The target is a DUF5615 domain-containing protein from the Bacteroidota/Chlorobiota group.

Target sequence: MKILLDENLPKKLKADFGTEHEVKTVRDMGWLGKKNGEILGLIVFNGFDYFVTIDKNLRFQQNLDRIELKIFLLLAKNNRRETLQVLVEKIKERIQEGNLQKLNEIS

Starting nanobody, numbered sequentially along the chain: QVQLVESGGGLVQPGGSLRLSCAASGFTLSDFWNYWVRQAPGKGPEWLSHMNPDGSEIKYTDSVKGRFTISRDNAKNTLYLQMNSLKPDDTAVYYCVAQNPSRGITFYWGQGTQVTVSS

Here is the predicted structure of the unmutated complex.
Amino acid sequence: MKILLDENLPKKLKADFGTEHEVKTVRDMGWLGKKNGEILGLIVFNGFDYFVTIDKNLRFQQNLDRIELKIFLLLAKNNRRETLQVLVEKIKERIQEGNLQKLNEIS
Amino acid sequence: QVQLVESGGGLVQPGGSLRLSCAASGFTLSDFWNYWVRQAPGKGPEWLSHMNPDGSEIKYTDSVKGRFTISRDNAKNTLYLQMNSLKPDDTAVYYCVAQNPSRGITFYWGQGTQVTVSS
Repeated sequence: MKILLDENLPKKLKADFGTEHEVKTVRDMGWLGKKNGEILGLIVFNGFDYFVTIDKNLRFQQNLDRIELKIFLLLAKNNRRETLQVLVEKIKERIQEGNLQKLNEIS
Repeated sequence: QVQLVESGGGLVQPGGSLRLSCAASGFTLSDFWNYWVRQAPGKGPEWLSHMNPDGSEIKYTDSVKGRFTISRDNAKNTLYLQMNSLKPDDTAVYYCVAQNPSRGITFYWGQGTQVTVSS
């Protein structure tokens, strides 16, 4: 599975996903400085399965009916790695369970 | 009201060419990411090509690279797909898709135009 991490997430979070998934960051892809909407289009075009973000604006601006991408929206007090590591473990469990929605809130 | 209307589809023989048009209304195409996407019966959508708002970034999927060309006429607010060397595997409904880079994950789709490549 291919996973993209949003640029506002800690770099070390990439390692917290382990080796079971191909994990890339916005920086790895050379997409720094692009707006979230631009990145979402590039994510879809480049065949990523999952996008992980803390941008809550995604709740309100959705027309994903024909889009294969699934999004994990992290609901956390801050974007520090120690806070987000717990949520990464929940993401890995949700992926293994299956039955995901287009937008999945993780808290 | 955002609207995308595709045209130019039809029946064509293998090796032939078609040019698809996508007329946009209610918004300016050059403010949006623009895409061509096709969907064959029983398959998921295949994202063929995209162009960023200012036209400086153009990409193609490998299956159409060298055969298909995306272009845009900003004065007519119209996106094009020139399709050359068509194969039966290109048979699908072709959609024009626009995405506002400032508004998150909203994709606007046209109704599609059928392309059939057959002898």

All structures here are computed rather than measured, as is every verdict on whether an edit strengthens, weakens or maintains binding.

Q: How does the starting nanobody respond to Tyr35His+Arg103Asn?

A: It ranks lower, so the start remains the working design. Tyr35 in CDR1 only grazes target Gly41, and Arg103 in CDR3 has no stable partner. The variant cannot be placed reliably on the target, and such sparse contacts do not explain why.

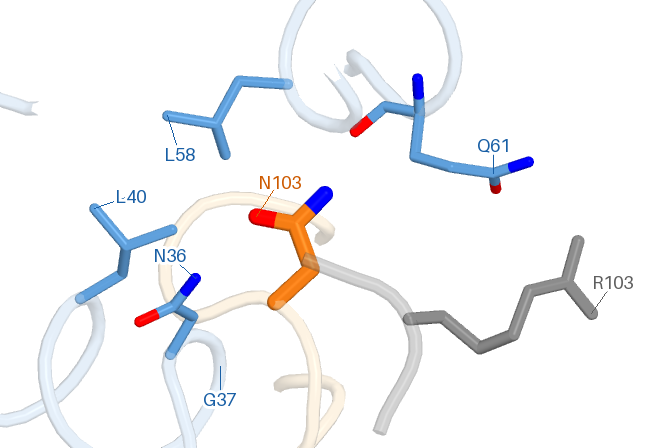
Arg103Asn overlaid on the earlier pose near target Asn36, Leu40 and Gln61, with the old side chain gray, the new orange and target residues blue. Each close-up shows one of several predicted models, with close polar atoms joined by dashes; a bond that most other predictions lack is treated as absent in the text.

Q: What does Tyr35Lys+Thr106Ile+Phe107Asp do?

A: The predicted effect is negative. In CDR3, Thr106 brushes target Gln62 and Asn63, while Phe107 rests on target Ile67. The new pose is uncertain, but a carboxylate would suit that hydrophobic neighbor poorly. Either other edit could also contribute.

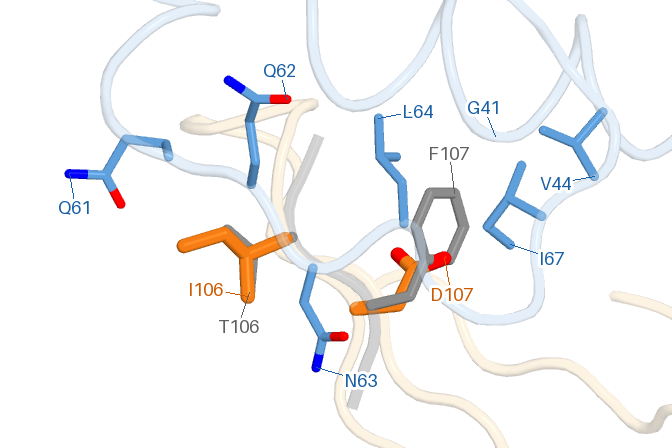
Thr106Ile+Phe107Asp overlaid on the earlier pose near target Asn63 and Ile67.

Q: What about Gly104Ala+Phe107Leu?

A: This is a poorer predicted binder, with no dependable pose. Gly104 in CDR3 lies lightly against target Gly37, Leu40 and Gln61. Leucine keeps position 107 hydrophobic but lacks the flat ring, which may matter against target Ile67.

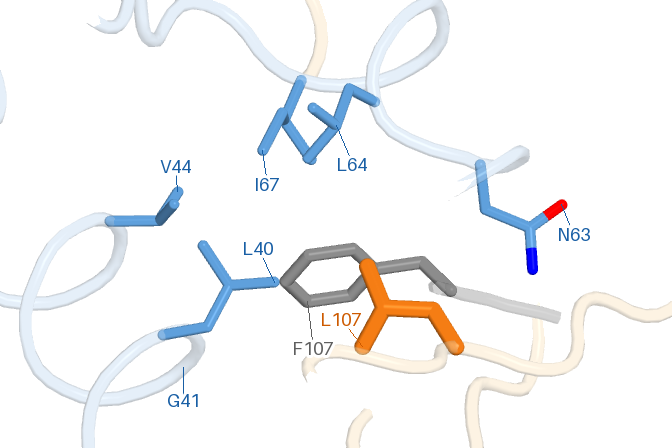
Phe107Leu near target Val44, Leu64 and Ile67.

Q: How does Lys59Tyr+Gly104Leu fare?

A: Predicted affinity is lower, and the model settles on no clear arrangement. Lys59 in CDR2 lies against target Phe45, probably using its hydrocarbon stem. Tyrosine may fit there less well, or leucine may crowd the spot Gly104 occupies.

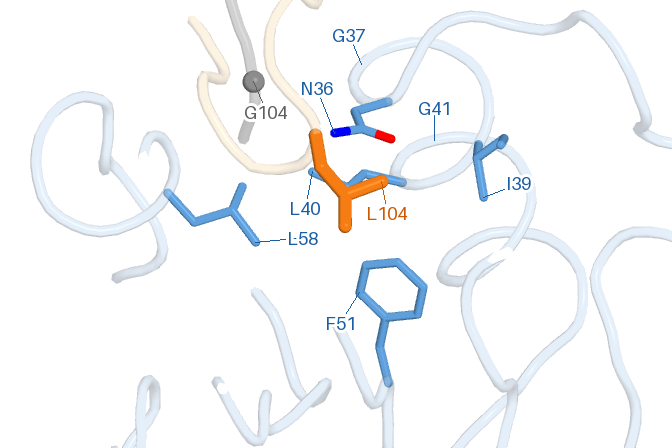
Gly104Leu overlaid on the earlier pose near target Gly37 and Leu40.

Q: What follows from Phe32Tyr+Trp33Phe in CDR1?

A: The pair is predicted to be advantageous and becomes the working design. Position 32 has no lasting target contact before or after. Trp33 touches target Glu38 and Leu42, whereas Phe33 keeps only Glu38, and the nanobody's Pro101 loses its backbone hydrogen bond to target Gly37. These losses do not explain the gain, though a smaller ring might let the nanobody settle differently.

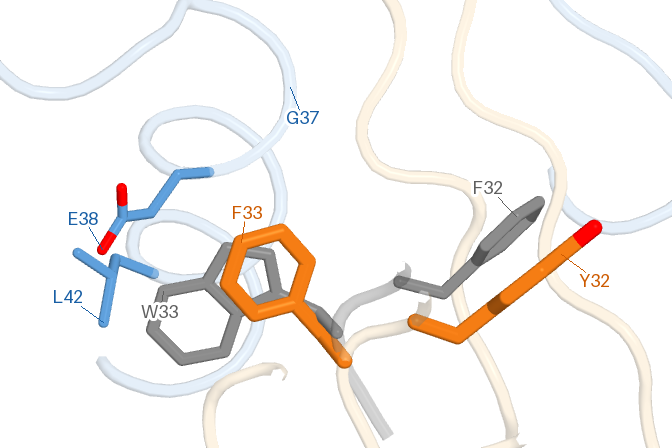
Phe32Tyr+Trp33Phe near target Gly37, Glu38 and Leu42.

Q: With those edits in place, what does Phe33Leu+Phe107His do?

A: It ranks far lower. Phe33 meets target Glu38, and Phe107 now covers target Val44 as well as Ile67. No trustworthy pose emerges. Losing the ring at 33 or bringing a more polar one to the hydrophobic patch could each be responsible.

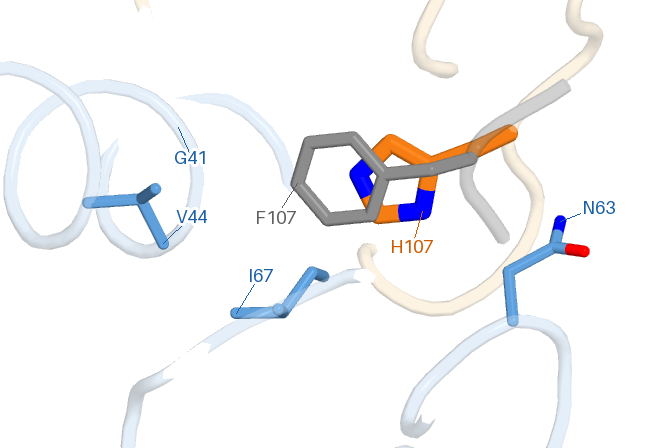
Phe107His near target Val44 and Ile67.

Q: How does Arg103Leu+Ile105Leu compare?

A: It is predicted to be tolerated, ranking about level, and is not kept. In the working design, Arg103 touches target Asn36 and forms a salt bridge with target Asp55; Leu103 merely skims target Gln61. At 105 in CDR3, leucine keeps isoleucine's contact with target Leu40 and adds Leu64 and Ile71. Extra hydrophobic packing may offset the lost bridge, or neither may count for much.

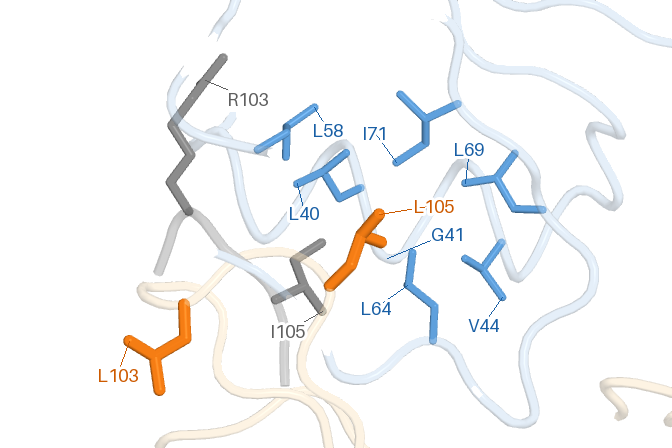
Arg103Leu+Ile105Leu near target Leu40, Leu64 and Ile71.

Q: What is the outcome of Tyr35Lys+Glu57Arg+Phe107Tyr?

A: The variant is a much poorer predicted binder, and its placement is unresolved. Tyr35 now packs against target Phe45, an aromatic pairing that lysine cannot reproduce. Glu57 in CDR2 bridges to target Lys34 but sits near target Glu38, so arginine would swap both attraction and repulsion. Tyr107 would bring a hydroxyl toward target Val44 and Ile67.

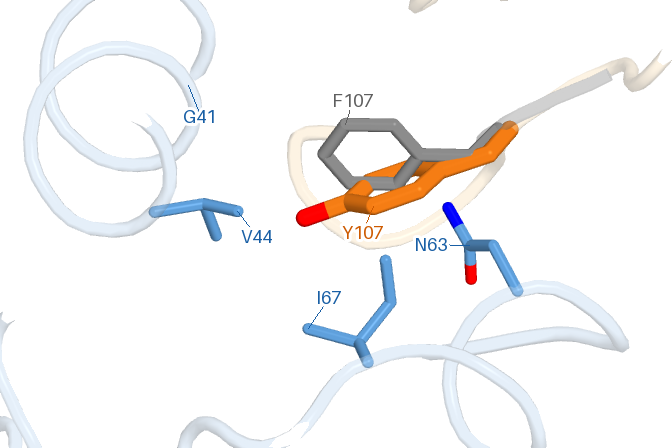
Phe107Tyr overlaid on the earlier pose near target Val44 and Ile67.

Q: And Tyr35Leu+Glu57Met+Ile105Thr?

A: The predicted effect is strongly negative, with no credible pose. The edits remove the ring beside target Phe45, the charge paired with target Lys34 and some hydrophobic surface against target Leu40. Their shares of the loss cannot be separated.

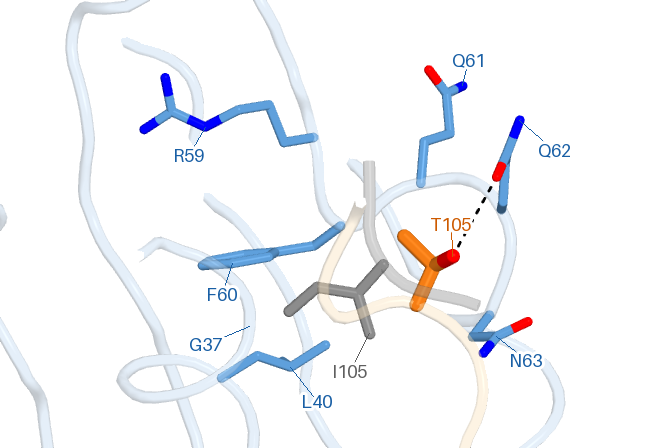
Ile105Thr near target Gly37, Leu40 and Gln62.

Q: What happens with Phe33Tyr+Arg103Tyr+Ile105Leu?

A: Predicted affinity is essentially unchanged, and the working design stays. Tyr33 keeps the contact with target Glu38, suggesting room for a hydroxyl. Tyr103 gives up the bridge to target Asp55 and only grazes Gln61, while Leu105 again reaches target Leu40, Leu64 and Ile71.

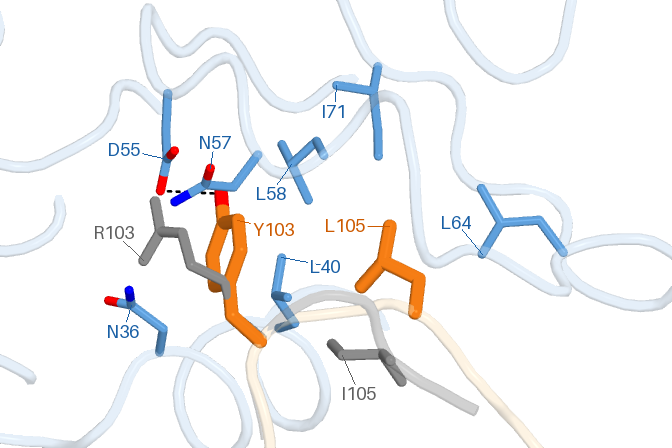
Arg103Tyr+Ile105Leu near target Leu40, Asp55 and Leu64.

Q: How does Tyr35Lys+His50Glu rank?

A: It ranks far lower. Tyr35 and the CDR2 residue His50 both lean on target Phe45. The variant has no convincing pose, plausibly because two charged groups replace the rings around that nonpolar side chain.

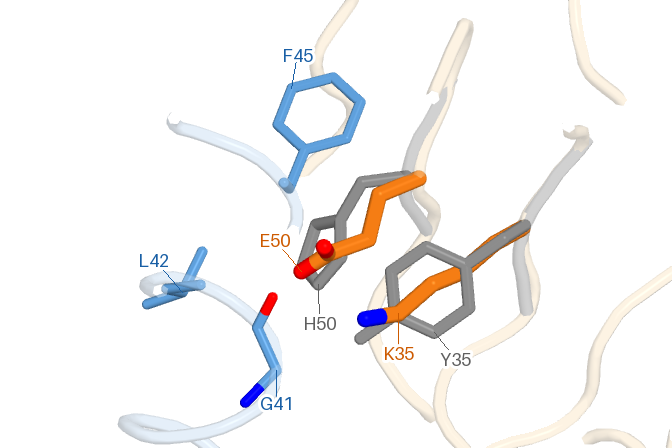
Tyr35Lys+His50Glu overlaid on the earlier pose near target Leu42 and Phe45.

Q: What does Ser102Asn+Phe107Gln bring?

A: It is predicted to be severely damaging, leaving the pose in doubt. Ser102 in CDR3 has only a glancing contact with target Gly37. The likelier cause is a polar amide replacing the ring on target Val44 and Ile67.

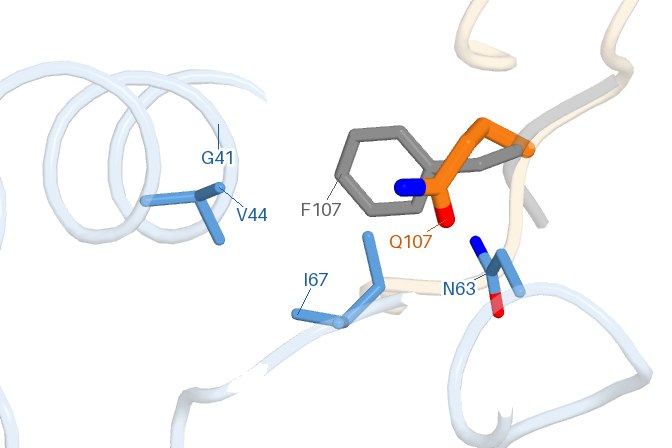
Phe107Gln overlaid on the earlier pose near target Val44 and Ile67.

Q: What about Ile105Glu+Phe107Tyr?

A: Predicted affinity is much lower, and no reliable complex forms in the model. Glutamate would put a charge against target Leu40, and tyrosine a hydroxyl near target Val44 and Ile67. Burying either without a polar partner is usually costly.

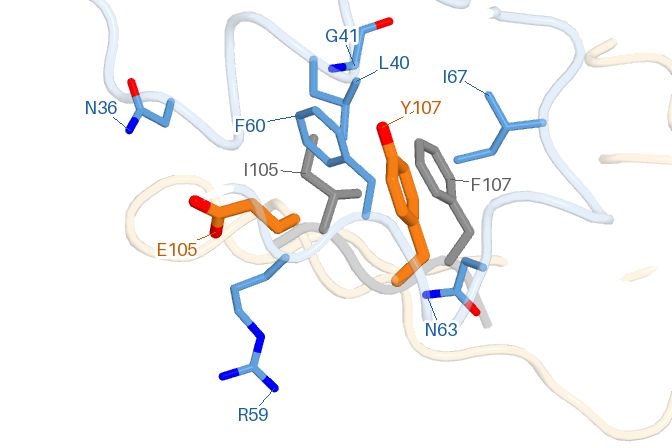
Ile105Glu+Phe107Tyr near target Leu40 and Ile67.

Q: How does Glu57Ser+Asn100Asp+Arg103Leu perform?

A: This is a better predicted binder, and all three edits enter the working design. Ser57 has no steady contact, giving up the bridge to target Lys34 but also the repulsion from target Glu38. Position 100 in CDR3 has no stable partner either way. Leu103 trades contacts with target Asn36 and Asp55 for packing on Asn57 and a backbone hydrogen bond to Gln62. Both salt bridges therefore look dispensable. Arg103Leu brought no gain alongside Ile105Leu, so it cannot simply take the credit.

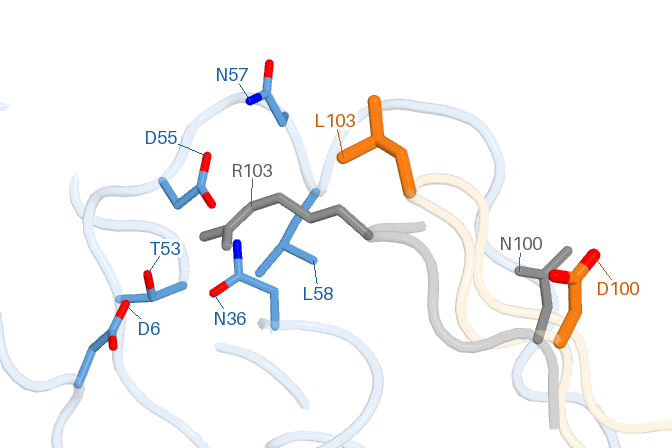
Asn100Asp+Arg103Leu near target Asn36, Asp55 and Asn57.

Q: What does Ser102Asp+Gly104Pro do to this design?

A: The predicted effect is positive, and both edits are carried forward. Position 102 makes no lasting contact before or after, and Pro104 skims target Gln61 and Gln62 just as glycine does. The neighboring Pro101 gains packing on target Gly37. Proline restricts the backbone and may hold CDR3 in a useful shape, which alanine and leucine would do less well, but its effect is not isolated.

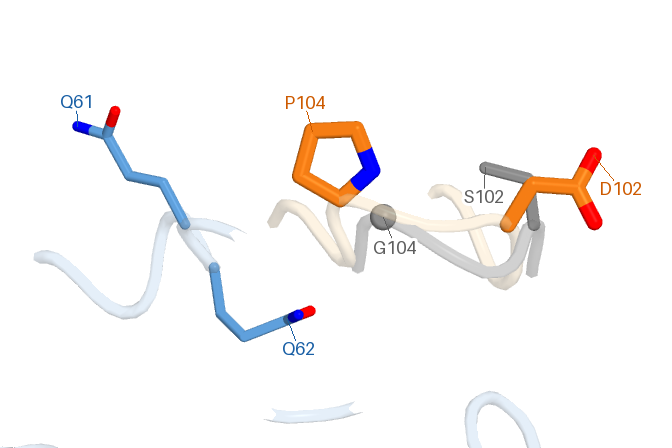
Ser102Asp+Gly104Pro near target Gln61 and Gln62.

Q: How does Phe33Met+Phe107Leu compare?

A: It ranks far lower and is dropped. Phe33 rests on target Glu38, while Phe107 now packs on target Leu64 and Ile67 and shares a backbone-to-backbone hydrogen bond with Asn63. The variant's pose is undetermined. Both replacements are hydrophobic, so ring shape may matter at one or both sites.

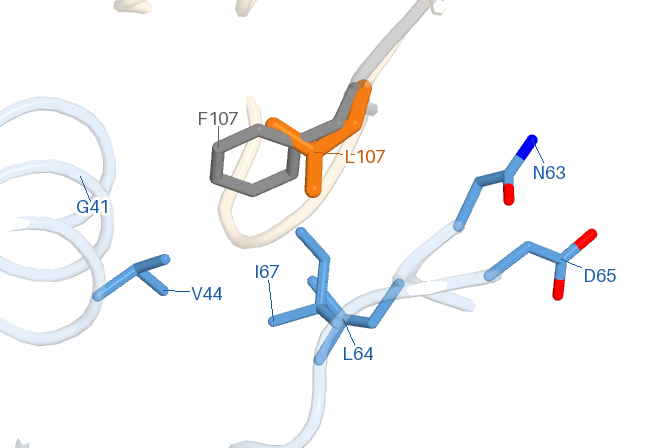
Phe107Leu overlaid on the earlier pose near target Asn63, Leu64 and Ile67.

The best design carries Phe32Tyr+Trp33Phe+Glu57Ser+Asn100Asp+Ser102Asp+Arg103Leu+Gly104Pro. It ranks far above the start, with a confidently predicted interface.

Final sequence: QVQLVESGGGLVQPGGSLRLSCAASGFTLSDYFNYWVRQAPGKGPEWLSHMNPDGSSIKYTDSVKGRFTISRDNAKNTLYLQMNSLKPDDTAVYYCVAQDPDLPITFYWGQGTQVTVSS

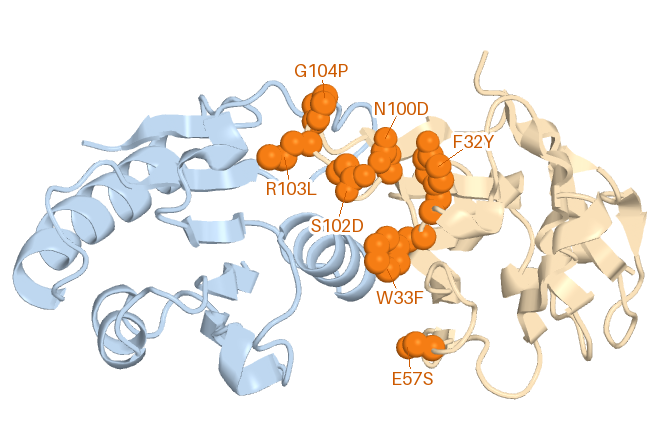
The final complex, with the target pale blue, the nanobody pale orange and side chains that differ from the start as orange spheres.

The predictions favor a largely hydrophobic, aromatic surface against the target's helix around Gly37 to Phe45 and its loop from Phe60 to Glu68. The nanobody's Tyr35, Trp47, His50 and Lys59 surround target Phe45, and an aromatic ring at 33 meets target Glu38. Framework residues Pro45 and Trp109 rest on target Glu68 and Arg66, respectively.

In CDR3, the predictions favor isoleucine or leucine at 105 against target Leu40, and phenylalanine at 107 against target Leu64 and Ile67. Both positions hydrogen-bond through their backbones to target Asn63, while Gln99 bonds to the backbone of target Gly37. The favored loop also has Leu103 on target Asn57 and Phe60, followed by Pro104.

Salt bridges to target Lys34 and Asp55 appear unnecessary, and the added aspartates sit at positions without steady contacts. The changes to avoid are polar or charged side chains at 105, nonaromatic ones at 33, and replacements for Tyr35 or Phe107. Every variant with such a change ranks lower, although each also carries other edits.